User: The target is a bacterial DUF1878 family protein: MGLEQEIKKLKYHQKLMLTMFLNDDPEKFAFYHQIINFDLDEQAEKSILNIISLFNKRLSKNDNFNFEKDYFNSIGLKVIYDYNLNPTIEEYESYLEEIGIPMNSKYLLMAINKQNESDDACQYLLEQYNKK

The starting antibody Fv, numbered sequentially along each chain, is: VH: QVQLVQSGAEVKKPGASVKVSCKASGYTFTRKQIEWVRQAPRQGLEWMGEIWPKNGKIRLNQKFKDRVTMTRDTSTSTVYMELSSLRSEDTAVYYCARGDPRTGDVYWGQGTLVTVSS VL: DIVMTQTPLSLSVTPGQPASISCRSSQSSLPWLASLYFLWYLHKPGQPPQLLIYEASNRASGVPDRFSGSGSGTDFTLKISRVEAEDVGVYYCMQALQAPHTFGGGTKVEIK

Predicted complex (target, then binder):
Amino acid sequence: MGLEQEIKKLKYHQKLMLTMFLNDDPEKFAFYHQIINFDLDEQAEKSILNIISLFNKRLSKNDNFNFEKDYFNSIGLKVIYDYNLNPTIEEYESYLEEIGIPMNSKYLLMAINKQNESDDACQYLLEQYNKK
Amino acid sequence: QVQLVQSGAEVKKPGASVKVSCKASGYTFTRKQIEWVRQAPRQGLEWMGEIWPKNGKIRLNQKFKDRVTMTRDTSTSTVYMELSSLRSEDTAVYYCARGDPRTGDVYWGQGTLVTVSS
Amino acid sequence: DIVMTQTPLSLSVTPGQPASISCRSSQSSLPWLASLYFLWYLHKPGQPPQLLIYEASNRASGVPDRFSGSGSGTDFTLKISRVEAEDVGVYYCMQALQAPHTFGGGTKVEIK
């Protein structure tokens, strides 16, 4: 990782830490704690959240994917836009692999769900992890 | 079936380097990080670091300062740990490991004994 | 670095009797995540470490139900309801919450 990328990452982490400190509830910011703990950058955060947004749109049968198409084209990630197909943990994990997210995929969903005070896509996928 | 197969035992002199390999099979190599853990004789377990095979990103225990390097070769599904400027206290069994988030299972290599003798 | 302090350092147990091992983490600032990234291992000489408990209380695949884990935040406990000969070895707690990941100092369990 280049020096410029390291400096951008440090500034971003500083912003997240100040936010957590001012709120005095680290459980409330569970996703941000994961970003810091696993040394993820802003692009990784945006990619994760946009994958979750895509899944929420598919589950709610929302057919407006214009933002997601622009974003995923910009990072070269090929995803499914068919709202007749429900997301699976296999699909979710494949997207994380392609963008290089080096952390536990189940715990990432738990953190996002907790920080958002509930997220339908995260809950839907977590139910798939809990089935044997 | 997930397997991690490590390279054989090595004997090195102080100041040399050692490169231990860990070949993964039975799963999609790029999907999971590989960690390295060592145990010196009559001592506890010590985490050395981890590598994400997809992009080669590493996280290292700072105890090793710039002595440790981790790399991977996705074409052979193999990760490598190289420890340089070897000291006698680096004599240990070195393990690679991978976890499974759905079952909590951790898959370990068989271990590689590295002996550093003066 | 997060320091993991195990007690006791060793146990000598009559077969069939219970055993209990405690682990205290120096980390207090991330209590929600501490249990998720808390593990117990058994290490026998000549073998790789064996995962016993993950997420503080979940038994790993193939681990007998005589092993149980509990605790949260900074204080965690591993219990063996009836120690058997195959349970001999060194038990380690581990946190994988923050790098560097750290192990406890180990608890050696022996049959007397």

Reply: Every structure and binding outcome here comes from computation rather than experiment.

User: Light Y37 hydrogen-bonds to target Q34 and rests against target F38 and Y107. Would Y37->W hurt predicted binding?

Reply: Yes, predicted binding suffers. The variant has no reliable pose, so I can only infer that the bulkier ring fits poorly or misses the hydroxyl.

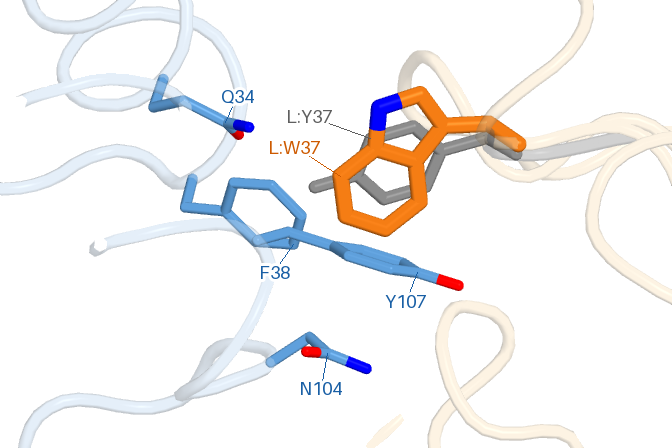
Light Y37->W overlaid on the earlier pose, with the old side chain gray, the new one orange and target Q34, F38 and Y107 blue. The close-ups each come from a single predicted structure, whose polar contacts are dashed; the discussion ignores those that don't recur across predictions.

User: Light W32 lies against target E27, A30, A111 and K114. Does W32->Q gain or lose affinity?

Reply: It loses predicted affinity, and its placement is uncertain. Glutamine probably cannot cover this helical surface as the broad ring does.

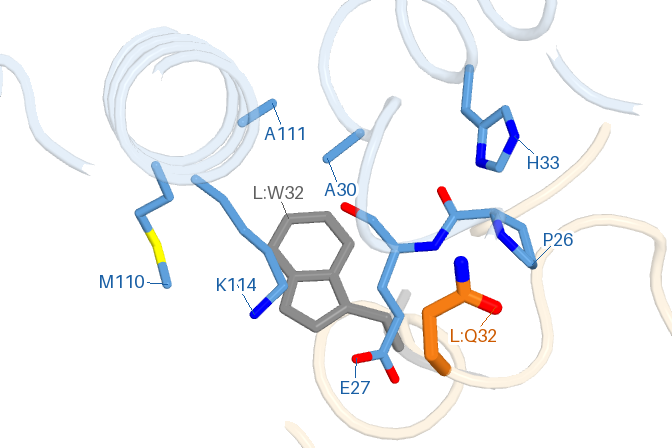
Light W32->Q overlaid on the earlier pose near target E27, A30, A111 and K114.

User: Does light W32->D, at that same patch, enhance affinity?

Reply: No, modelled affinity falls, again without a dependable pose. Two polar replacements faring worse suggests that the patch prefers a large nonpolar face.

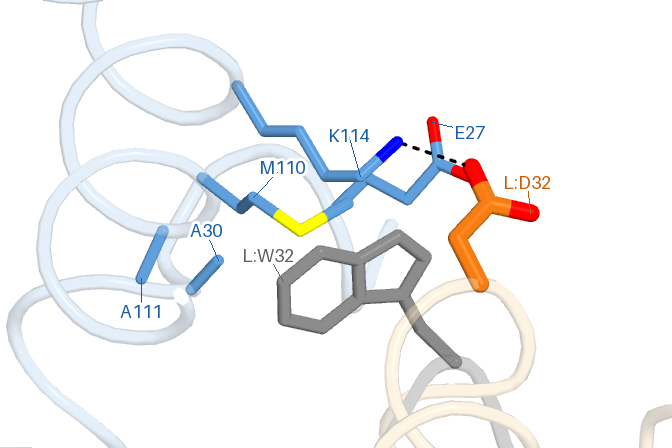
Light W32->D with target E27, A30, A111 and K114.

User: Light L97 hydrogen-bonds to target N37 through its backbone. Would binding suffer with L97->Y?

Reply: No, predicted binding improves greatly, making this the running best. Tyrosine keeps that bond, adds one to the backbone of target H33 and lies against target N37 and F38. Light W32 and L33 gain backbone bonds to target E27, though light L36 loses its bond to target Y107. A ring tipped with a hydroxyl likely supplies both packing and reach.

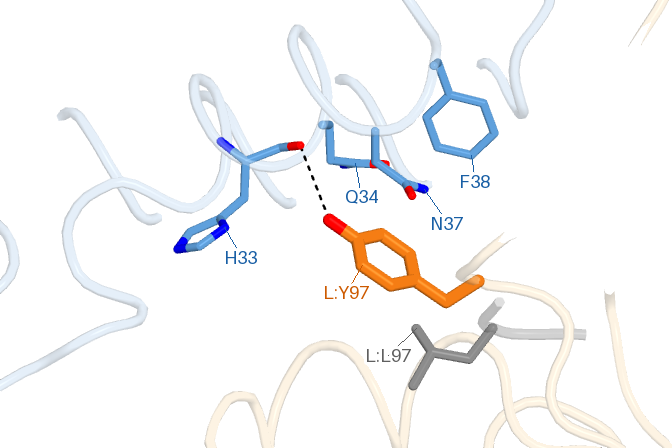
Light L97->Y with target H33, N37 and F38.

User: Light P31 touches target E27. Does P31->N gain or lose affinity against the new running best?

Reply: It is predicted to lose. Asparagine makes no lasting contact, light L33 loses its bond to target E27, and light Y97 lets go of target H33 and F38. Proline's rigidity may hold the first light loop in shape.

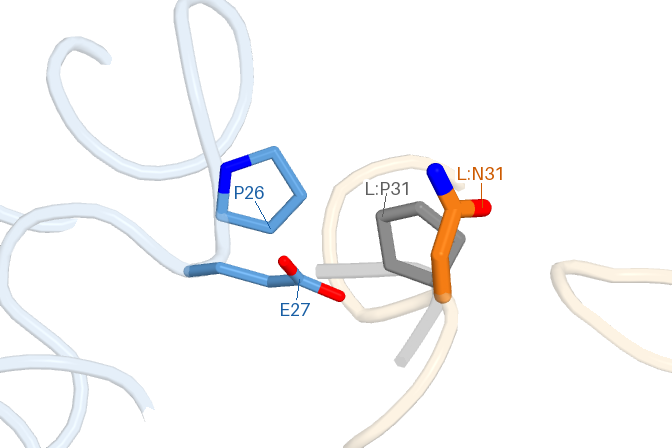
Light P31->N with target P26 and E27.

User: Back at light Y37, beside target Q34, F38 and Y107, does Y37->I enhance affinity?

Reply: No, computed affinity drops sharply, and no trustworthy pose emerges. Isoleucine lacks both ring and hydroxyl, so hydrophobicity alone seems insufficient.

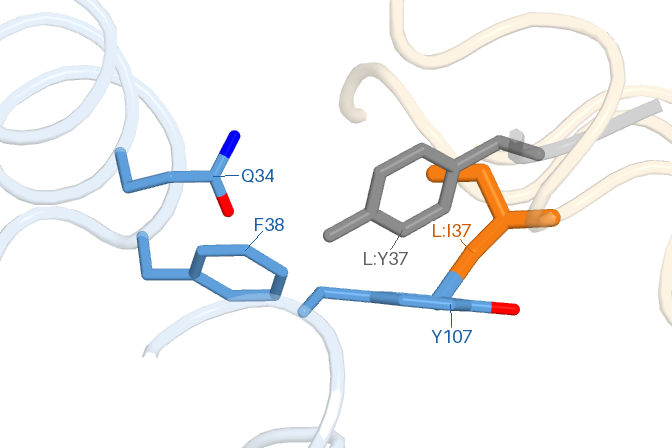
Light Y37->I with target Q34, F38 and Y107.

User: Heavy R102 pairs with target E90 and E93 and touches target I89, Y129 and the like-charged K132. Light Y97 holds target H33, N37 and F38. Would heavy R102->H + light Y97->S hurt binding?

Reply: Yes, predicted binding suffers badly. Histidine bonds to target N104 and touches target K106, Y107 and Y129, but forms no salt bridges. Serine keeps only the backbone bond to target N37. Lost charge pairing and lost ring packing could both contribute.

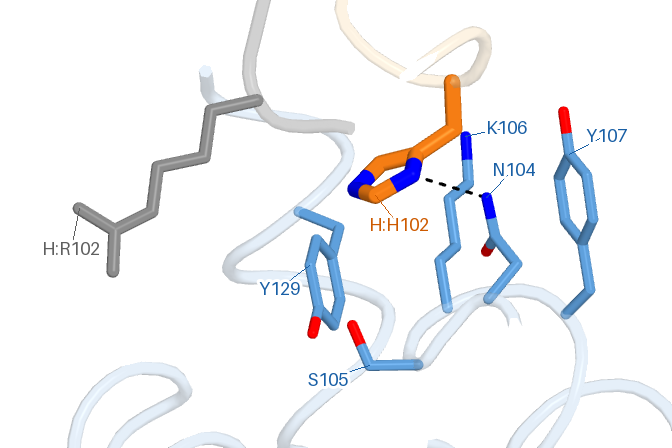
Heavy R102->H, with the old binder overlaid on the new pose, near target N104, K106, Y107 and Y129.

User: Light E55 forms a salt bridge with target K106 and a hydrogen bond with target Y107. Does light E55->V + light Y97->Q, which also replaces the ring beside target N37 and F38, gain or lose affinity?

Reply: It loses heavily in the predictions, with no clear pose. Valine cannot pair with lysine and glutamine has no ring, but their effects cannot be separated.

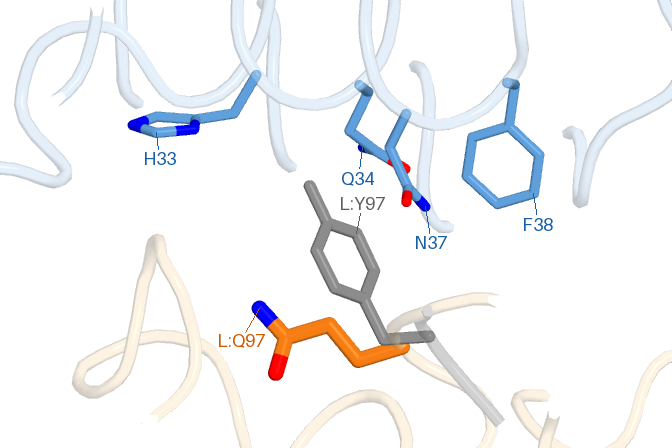
Light Y97->Q overlaid on the earlier pose near target H33, N37 and F38.

User: Heavy T28 grazes target E97, and heavy K57 bonds to the backbone of target D39. Does heavy T28->G + heavy K57->I enhance affinity?

Reply: Yes, predicted affinity rises, and both swaps join the running best. Glycine makes no stable contact, while isoleucine settles against target P102. Heavy W52 gains contact with target M103 and heavy R31 pairs with target E90, though heavy R102 loses its bridge to target E93. Nonpolar packing on the proline may help, but neither swap is tested alone.

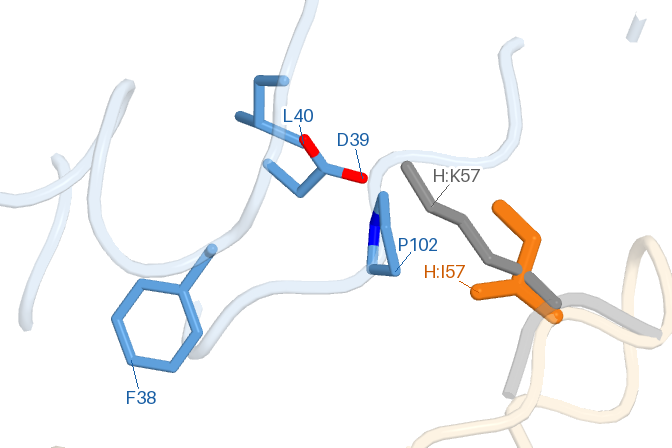
Heavy K57->I with target F38, D39 and P102.

User: Heavy R31 now forms salt bridges with target E90, E93 and E97, while light Y97 still meets target H33, N37 and F38. Would heavy R31->Y + light Y97->H weaken binding?

Reply: Yes, modelled binding is far weaker. The new tyrosine touches target L96 and E97 without salt bridges, and histidine retains only the backbone bond to target N37. Either loss could matter.

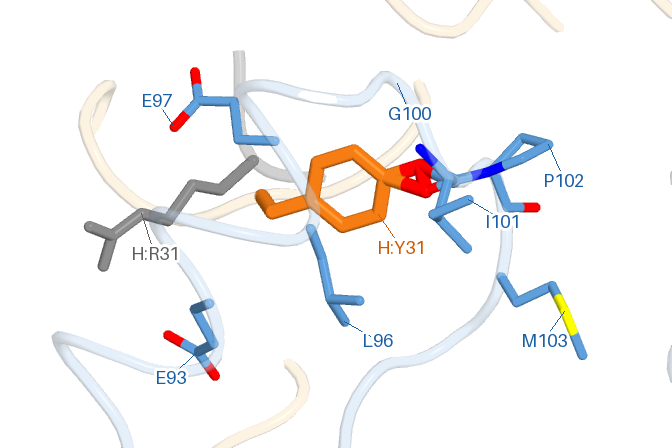
Heavy R31->Y with target E93, L96 and E97.

User: Heavy N55 bonds to the backbone of target G100. Does N55->K gain or lose affinity?

Reply: It gains predicted affinity and becomes the running best. Lysine lies along target E98 and bonds to its backbone, while heavy I57 picks up target G100. A longer, positive side chain plausibly suits this acidic stretch, although it shows no salt bridge.

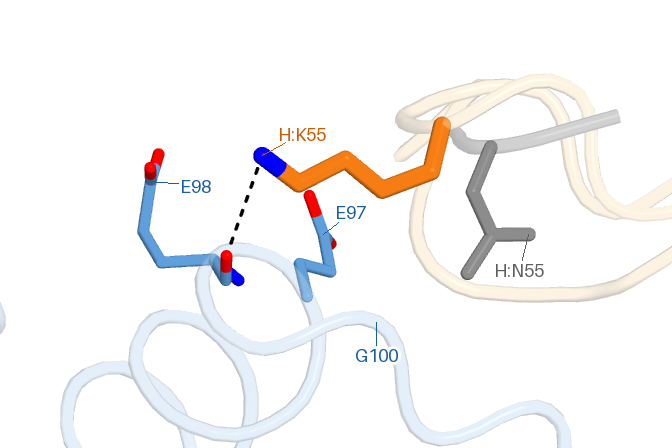
Heavy N55->K with target E97, E98 and G100.

User: Light Y37 still contacts target Q34, F38 and Y107. Does Y37->N enhance affinity?

Reply: No, expected affinity is much lower. Asparagine touches only target Y107, and light Y97 loses target H33 and F38. With tryptophan and isoleucine also worse, the site seems to need tyrosine's particular shape and hydroxyl.

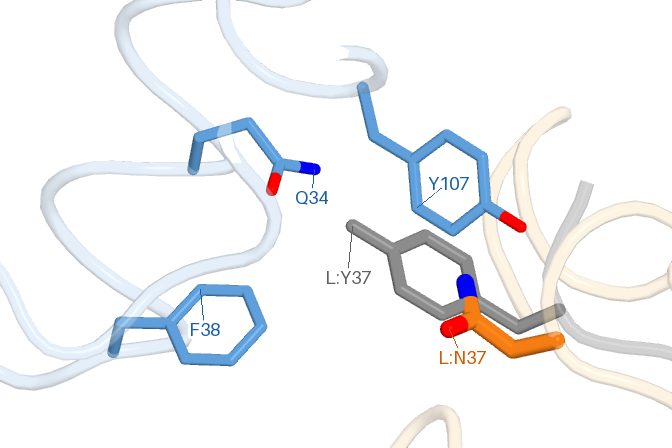
Light Y37->N with target Q34, F38 and Y107.

User: Heavy G104 has no consistent contact with the target. Would G104->A hurt binding?

Reply: No, predicted binding holds about steady, and the running best keeps glycine. Heavy R102 slips off target I89, but alanine itself stays clear of the target, which probably explains the tolerance.

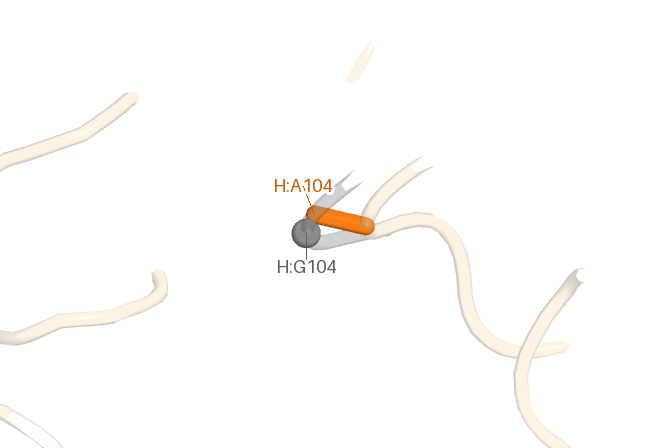
Heavy G104->A, with no target residue near enough to draw.

User: Heavy R59 touches target F38 and P102 and bonds to both backbones. Does R59->W gain or lose affinity?

Reply: It loses a great deal of computed affinity and cannot be placed reliably. Presumably a rigid ring cannot span two backbone sites as arginine does with its flexible chain and several hydrogen-bond donors.

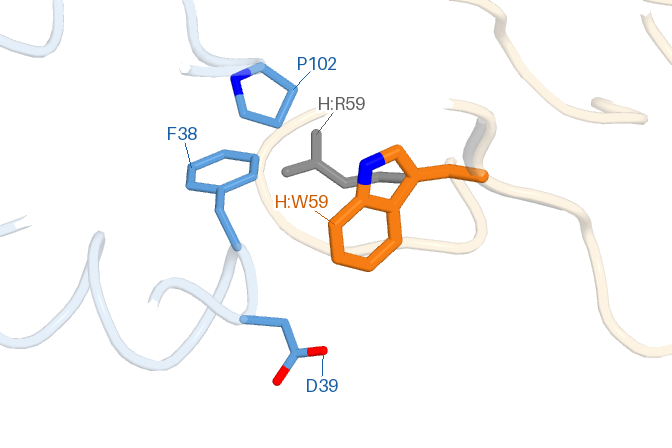
Heavy R59->W overlaid on the earlier pose near target F38, D39 and P102.

User: Heavy R31 pairs with target E90, E93 and E97. Light L36 touches target Y107 and M110, and its backbone bonds to that tyrosine. Does heavy R31->Y + light L36->V enhance affinity?

Reply: No, predicted affinity is comparable, so the running best stays. Heavy Y31 trades the salt bridges for contacts with target L96 and S105 and a bond to the backbone of target M103, while still holding target E97. Valine keeps the packing but loses the backbone bond. The new contacts may offset the losses, hinting that light Y97->H drives the earlier drop, though the backgrounds differ.

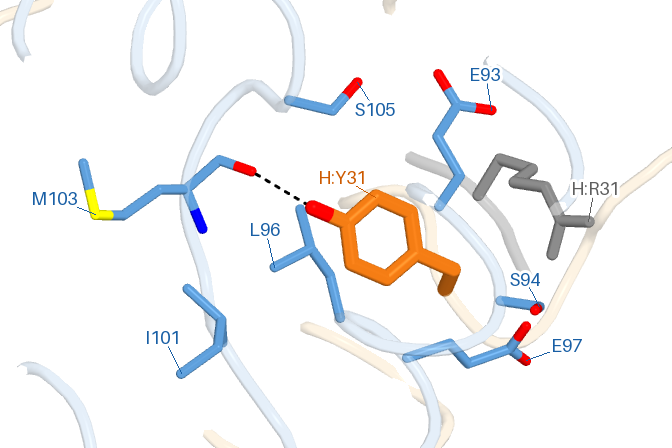
Heavy R31->Y with target L96, E97, M103 and S105.

User: Which design ranks highest overall?

Reply: The variant carrying light L97->Y + heavy T28->G + heavy K57->I + heavy N55->K, predicted to bind far better than the start: VH: QVQLVQSGAEVKKPGASVKVSCKASGYGFTRKQIEWVRQAPRQGLEWMGEIWPKKGIIRLNQKFKDRVTMTRDTSTSTVYMELSSLRSEDTAVYYCARGDPRTGDVYWGQGTLVTVSS VL: DIVMTQTPLSLSVTPGQPASISCRSSQSSLPWLASLYFLWYLHKPGQPPQLLIYEASNRASGVPDRFSGSGSGTDFTLKISRVEAEDVGVYYCMQAYQAPHTFGGGTKVEIK

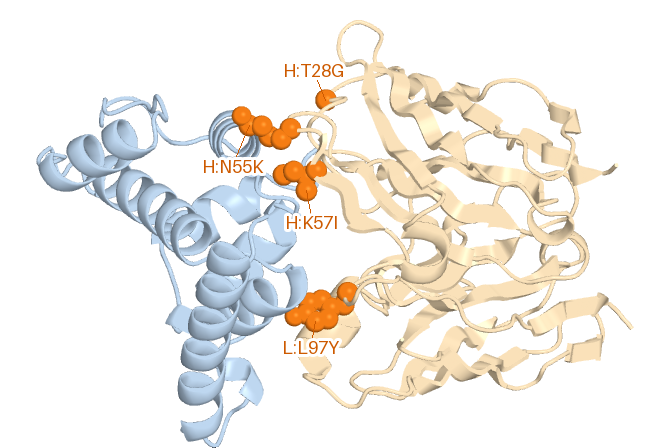
The final complex, with the target pale blue, the binder pale orange and side chains that differ from the start as orange spheres.

User: What does this target want from a binder?

Reply: The predictions favor light-chain aromatics against the target's helices: tyrosines at light 37 and 97 around target F38, and tryptophan at light 32 over target A30 and A111, supported by proline at light 31.

They also favor arginine at heavy 59 for backbone bonds and lysine at heavy 55 beside target E98. Isoleucine at heavy 57 against target P102, and the salt bridges from heavy R102 and light E55, look useful, but that evidence comes only from paired swaps. Heavy 31, heavy 104 and light 36 appear more tolerant.

They argue against trading those aromatics for smaller side chains, and against putting tryptophan at light 37 or heavy 59, where shape and well-placed hydrogen bonds seem to matter more than bulk.